A lone tryptophan sits in a loop of this binding site, near strands that carry glycines, leucines and isoleucines. The target is a leucine-rich repeat-containing N-terminal plant-type domain-containing protein from Mesangiospermae, possibly just one domain of it, and the binder is a nanobody. Every structure and outcome here is computed, not measured.

Target sequence: MTMRGAKAALCFMAFLWSWTYGNGLLSPKGVNFEVQALMDIKESLVDPHGVLDNWDDDSVDPCSWTMVTCSPESLVIGLGTPSQSLSGTLSPSIGNLTNLQIVLLQNNNITGAIPRDIERLSKLHTLDISNNFFTGEFPPLLAT

Starting nanobody, numbered sequentially along the chain: EVQLVESGGGLVQAGGSLRLSCVASGIINDSSLHAWYRQPPGNERDWVATIFFDVPAYADSVKGRFTVSRDNAKNTLYLQMNSLEPEDTATYYCWDSKKQIWGQGTLVTVSS

Backbone model:
């Protein structure tokens, strides 16, 4: 779903022109980096309960999505999927959710390494990844 | 329409305690983030505490002194504030992320 030649919204120099022409889906805010990061997370997980089913890359922000919580500025501050039998791996794109304060992934079946990208989450106060199948070293700054 | 109403603010001496309540006119559920923010006089609104799936998180400035909780049966969010200091003086607001609404605020004044 892209207008390749209309990347005036993403390319762009004609800011006023793009603003009026591409309002909405093609505006400078038409790509939400947090939506993309969460969609990357959804793609790396296996979701047998369908708790991520309303996560949709066409959304303007993820703040109505199940398991996602936002600040009043519509920035993602919480991601919580405890006890959902999630498997697969945790995407490094979690490191792009730089406003995260609380991450609750406990009691799932998630595998693989904890992405080092989680170390970029300078606002993270609570991380619970217990009772999973993660391997490798815990980042020392984010160990519960 | 859904509303959030804070109460429990007032004047208290340093070292004292207050319990704030935020009552929602609609149903509260675990998938919504509920949070407390505060706005000190002449300053921007700052995050204080969040509760999500019954797991709290706190700003460093209040950790150990404040406790957030939620009673879904009463549609109420609480903030227990202990060991209050003059720098805790602010208007306190509750926030519901799914509804994207604020309460109207309750003033807390901590005198030395």

Changes always refer to the binder, and the starting design is the first running best.

Problem: Is the A57M variant predicted to bind more or less avidly than the running best?

Solution: About equally avidly, so it is not kept. In CDR2, alanine only grazes target T126, while the longer methionine reaches target Q101, I102 and H125. Binder W47 loses its contacts with Q101 and H125, which may cancel the gain.

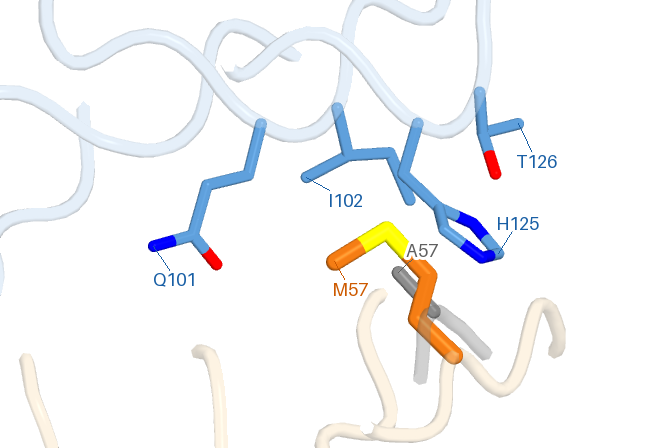
A57M, with the old side chain gray, the new one orange, and target Q101, I102, H125 and T126 blue. Only one of the repeated predictions is pictured each time, with dashes for its possible hydrogen bonds; the description keeps to bonds found in a majority of the models.

Problem: Where does F53H/A57H/W95Q land relative to the running best?

Solution: Far below it in the prediction. Binder F53 in CDR2 originally covers target M67, G80, P82 and L104, while binder W95 in CDR3 meets target S71 and P72 and hydrogen-bonds to the C70 backbone. The variant cannot be placed reliably. More polar side chains may suit these surfaces poorly, but no change is isolated.

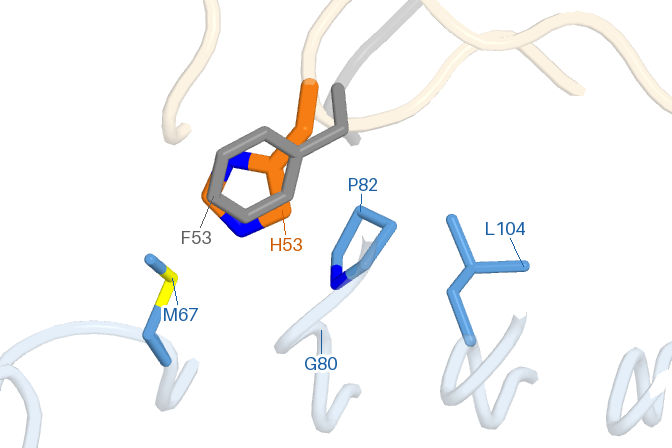
F53H beside target M67, G80, P82 and L104.

Problem: Is V55Y/A57T/S97Y harmful or helpful to the modelled complex?

Solution: Very harmful. Binder V55 in CDR2 rests on target I102 and L104, while binder A57 and S97 only skim the surface. The tyrosines may be too bulky, although no dependable pose emerges to show it.

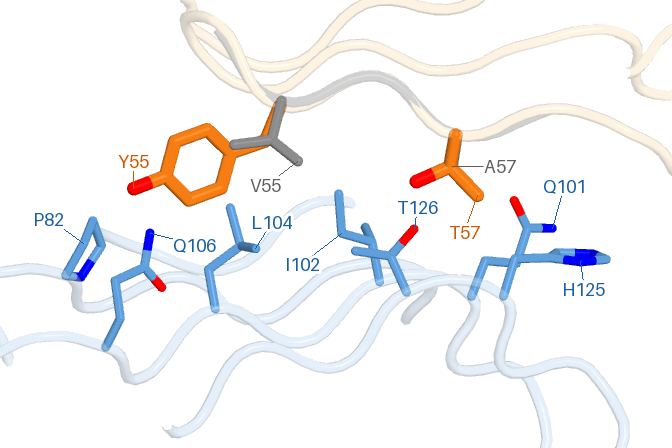
V55Y/A57T laid onto the earlier pose, near target I102, L104, H125 and T126.

Problem: Should we expect N29Y/A57M/K99R to bind more or less avidly?

Solution: More avidly, by prediction, and it becomes the running best. M57 again meets target Q101, I102 and H125, but now binder W47 gives up only Q101, and binder F52 gains target L104. Positions 29 in CDR1 and 99 in CDR3 make no steady contact before or after. Since A57M alone is neutral, the other changes seem to matter, in a way the contacts do not explain.

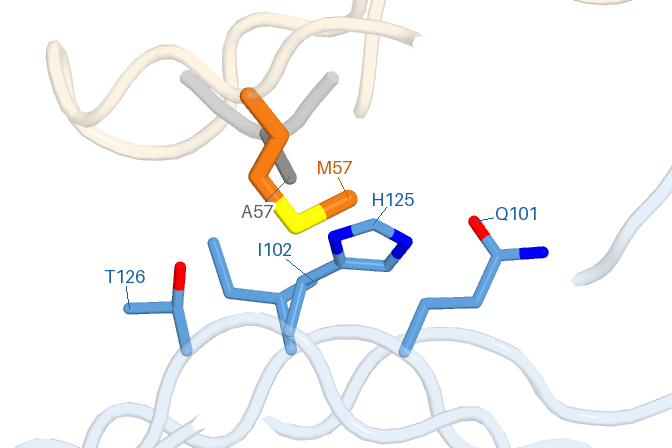
A57M among target Q101, I102, H125 and T126.

Problem: Where do the predictions put F52P/F53V/S97G against the running best?

Solution: Far below it. In the running best, binder F52 in CDR2 spreads over target T69, G78, L79, G80, I102 and L104, with F53 alongside, and binder S97 touches T69. The variant has no trustworthy pose. Losing both rings probably strips away hydrophobic packing, and proline may also distort the loop.

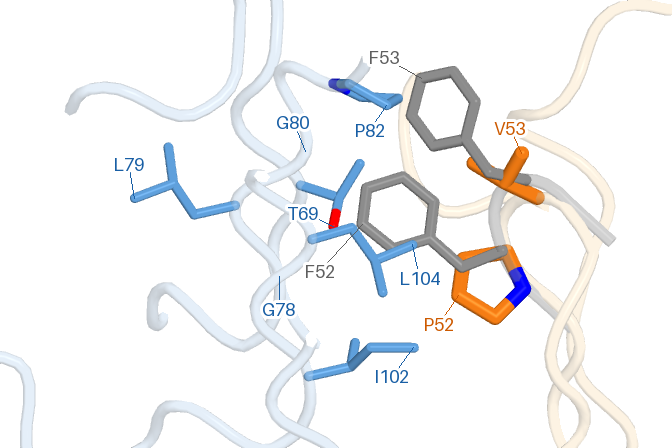
F52P/F53V laid onto the earlier pose, with target G78, G80, P82, I102 and L104.

Problem: Does F52M harm or help the predicted complex?

Solution: It harms it. Methionine keeps target G78, L79 and I102 but loses T69, G80 and L104. The target's glycines have no side chains, so they likely leave a flat patch that a broad ring covers better than a slender chain.

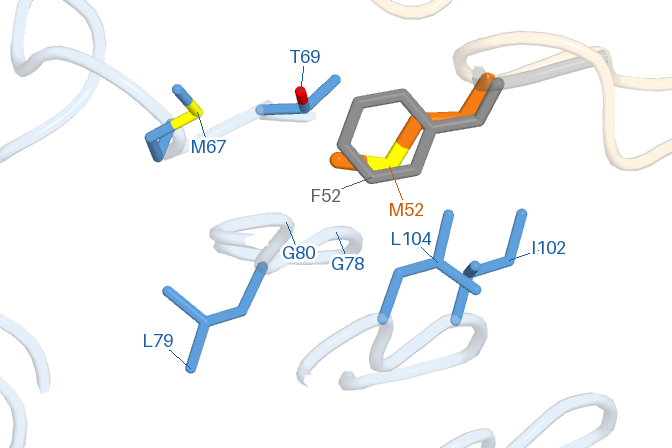
F52M against target T69, G78, L79, G80, I102 and L104.

Problem: Does Y58L raise or lower the computed binding strength?

Solution: Neither, to speak of, and the running best stands. Tyrosine and leucine at this CDR2 position both merely brush target H125, so there seems to be little at stake.

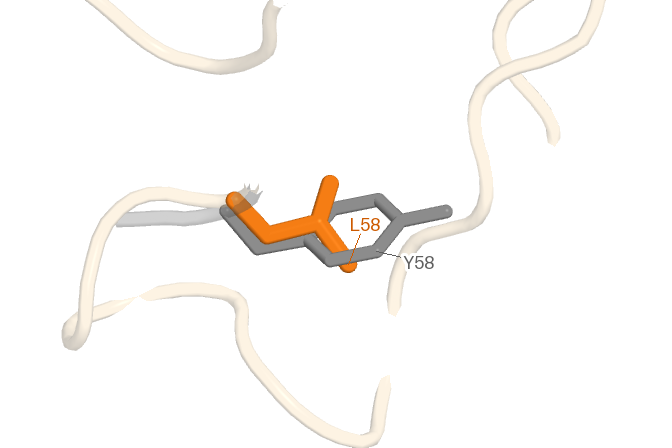
Y58L, with no target residue close enough to draw.

Problem: Where does S32R/L33P/F53L fall relative to the running best?

Solution: Below it, as modelled. In CDR1, L33P gives up packing against target T69 and I77, and S32R loses a faint touch on T69. L53 still meets target G80, P82 and L104. New hydrogen bonds, from binder S97 to the target's C70 backbone and binder Q100 to target S74, do not rescue the design. Lost CDR1 packing is a plausible cause, but it is not tested alone.

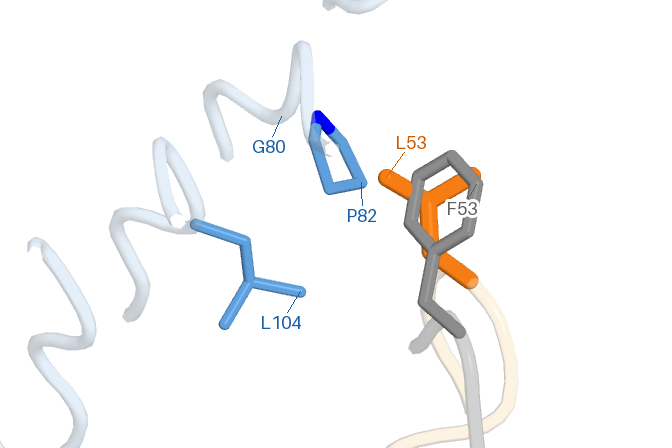
F53L beside target G80, P82 and L104.

Problem: Is L33V/F53Y/S97A predicted to be harmful or helpful?

Solution: Harmful. The shorter V33 keeps target T69 but loses I77. Y53 only grazes target G80 and T81, where phenylalanine lies against G80, P82 and L104, and A97 in CDR3 makes just glancing contact with target T69 and C70. Packing thins at each position, so any of them may contribute.

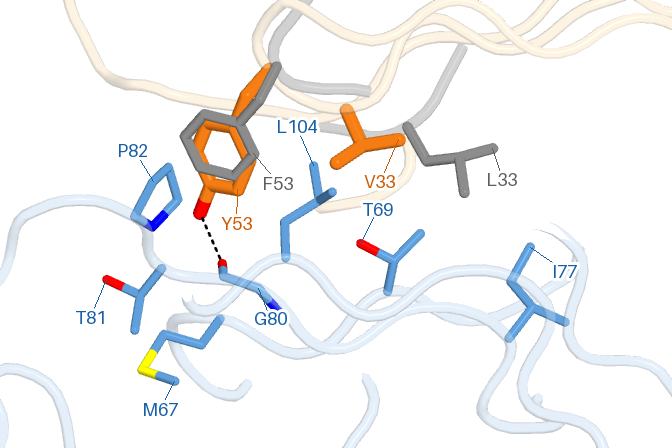
L33V/F53Y with target T69, I77, G80, T81, P82 and L104.

Problem: Is Q100D expected to bind more or less avidly than the running best?

Solution: Far less avidly, the prediction says. Binder Q100 in CDR3 hydrogen-bonds to the backbone of target S71, and the variant finds no convincing pose. Aspartate is shorter, charged and lacks a side-chain hydrogen-bond donor, so it may be unable to make that link.

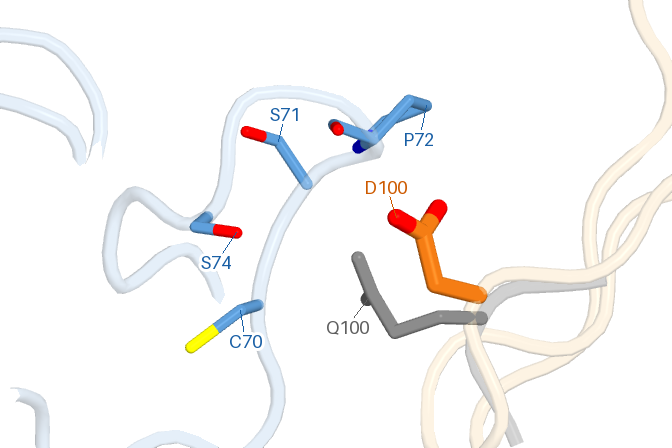
Q100D laid onto the earlier pose, near target C70, S71, P72 and S74.

Problem: Where does Q100W land in the predictions?

Solution: Far below the running best. With the glutamine that bonds to target S71 gone, the placement is again uncertain. A small acid and a large aromatic both fare badly, which suggests that this loop suits glutamine's size and neutral amide.

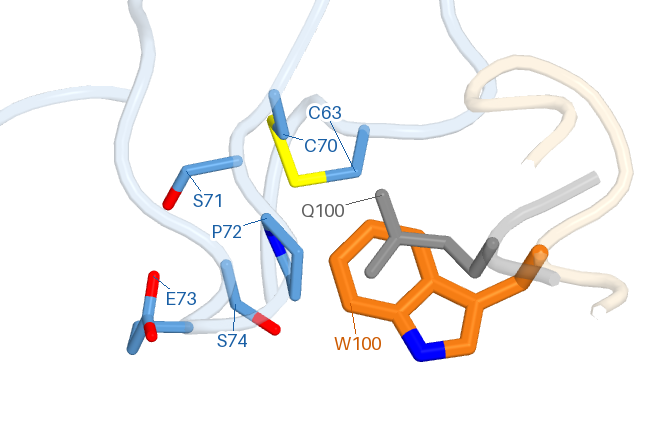
Q100W near target C70, S71, P72, E73 and S74.

Problem: Is P56K harmful or helpful to the computed complex?

Solution: Helpful, and it joins the running best. Proline at this CDR2 position has no steady contact, and lysine only brushes target H125. Neighbouring binder V55 gains packing against target T126, so removing the rigid proline may let the loop settle more closely.

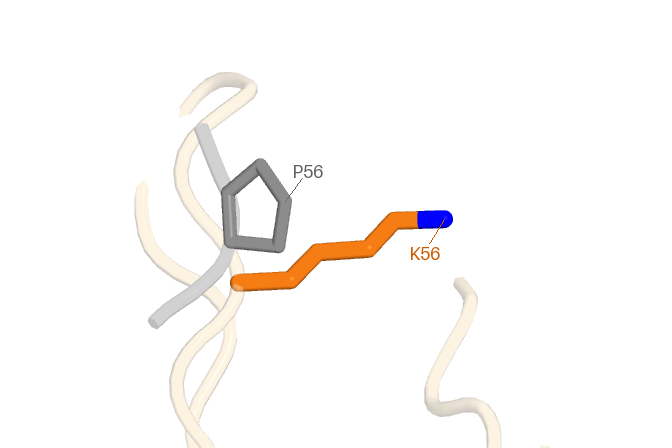
P56K, with no target residue near enough to appear.

Problem: Is W95Y modelled as binding more or less avidly?

Solution: Less avidly, by prediction. In the running best, this CDR3 tryptophan lies against target S71 and P72, whereas tyrosine reaches only P72. The larger double ring probably covers the target loop more fully.

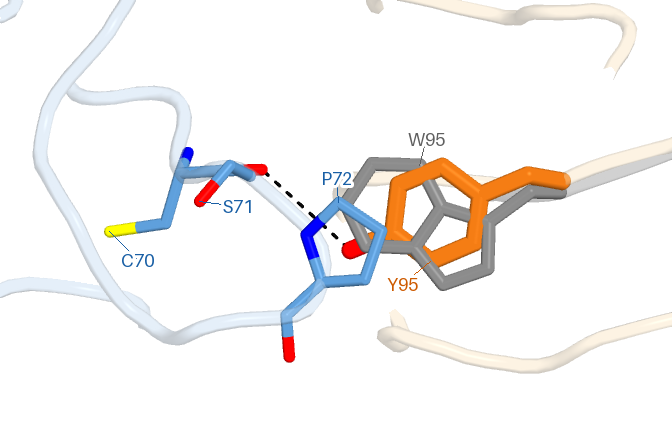
W95Y beside target C70, S71 and P72.

Problem: Where does F52Y/F53E/M57N stand against the running best?

Solution: Far below it, as computed. Y52 retains only target I102 and L104, and E53 only L104. N57 keeps target H125 and hydrogen-bonds to it but loses Q101 and I102, while binder V55 also leaves I102. Together, these more polar side chains appear to mismatch a largely nonpolar face.

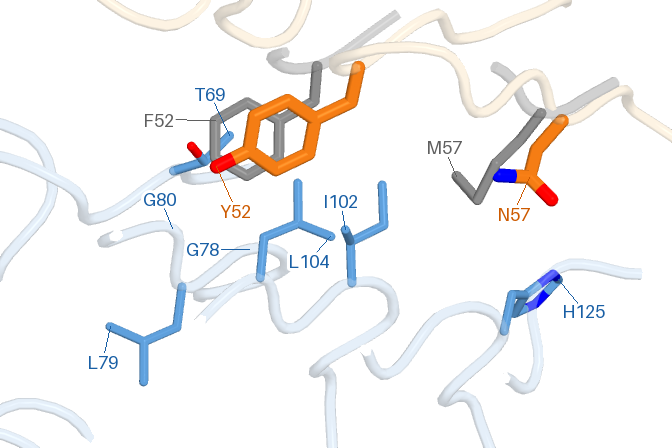
F52Y/M57N with target T69, G78, G80, I102, L104 and H125.

Problem: Does S32F/F52Y/S97R harm or help the modelled complex?

Solution: It harms it greatly. Beforehand, both binder serines skim target T69, which binder F52 also contacts. Enlarging all three might crowd that spot, but without a reliable pose the cause stays open.

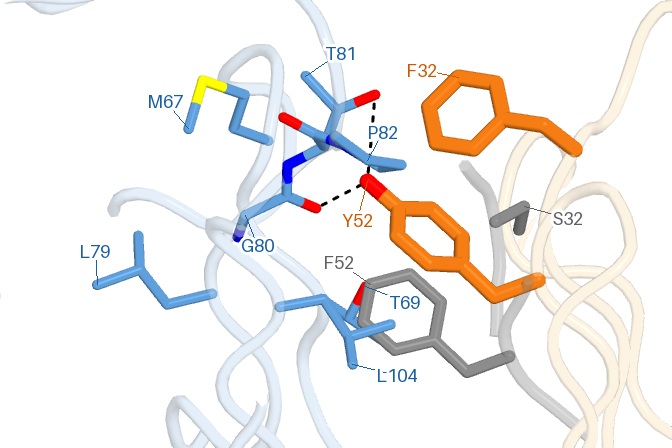
S32F/F52Y near target M67, T69, G80, P82 and L104.

The best design overall is N29Y/P56K/A57M/K99R. It is predicted to be far better than the start, with moderate confidence in its interface.

Final sequence: EVQLVESGGGLVQAGGSLRLSCVASGIIYDSSLHAWYRQPPGNERDWVATIFFDVKMYADSVKGRFTVSRDNAKNTLYLQMNSLEPEDTATYYCWDSKRQIWGQGTLVTVSS

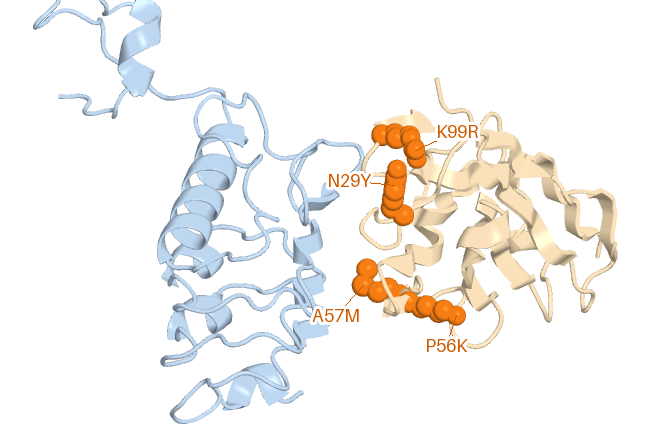
The whole final complex, with the target pale blue, the binder pale orange, and side chains that differ from the start as orange spheres.

The predictions favor a hydrophobic CDR2 across the target's strands: phenylalanines at binder 52 and 53 over target G78, G80, P82 and L104, with binder V55 and M57 around target I102. The evidence is clearest for F52, while M57 brings no gain alone. At binder 56, lysine is favored over proline. Binder L33 supplies aliphatic packing on target T69 and I77.

Around target S71 and P72, the predictions favor a large tryptophan at binder 95, joined by framework Y37 and W102, while binder K98 hydrogen-bonds to the backbone of target W65 and V68. They also prefer glutamine to aspartate or tryptophan at binder 100, although its hydrogen bond is not among the final design's main contacts. They argue against shrinking the ring at 95, replacing the one at 52, and combinations that make the central side chains polar or put bulky residues at 97.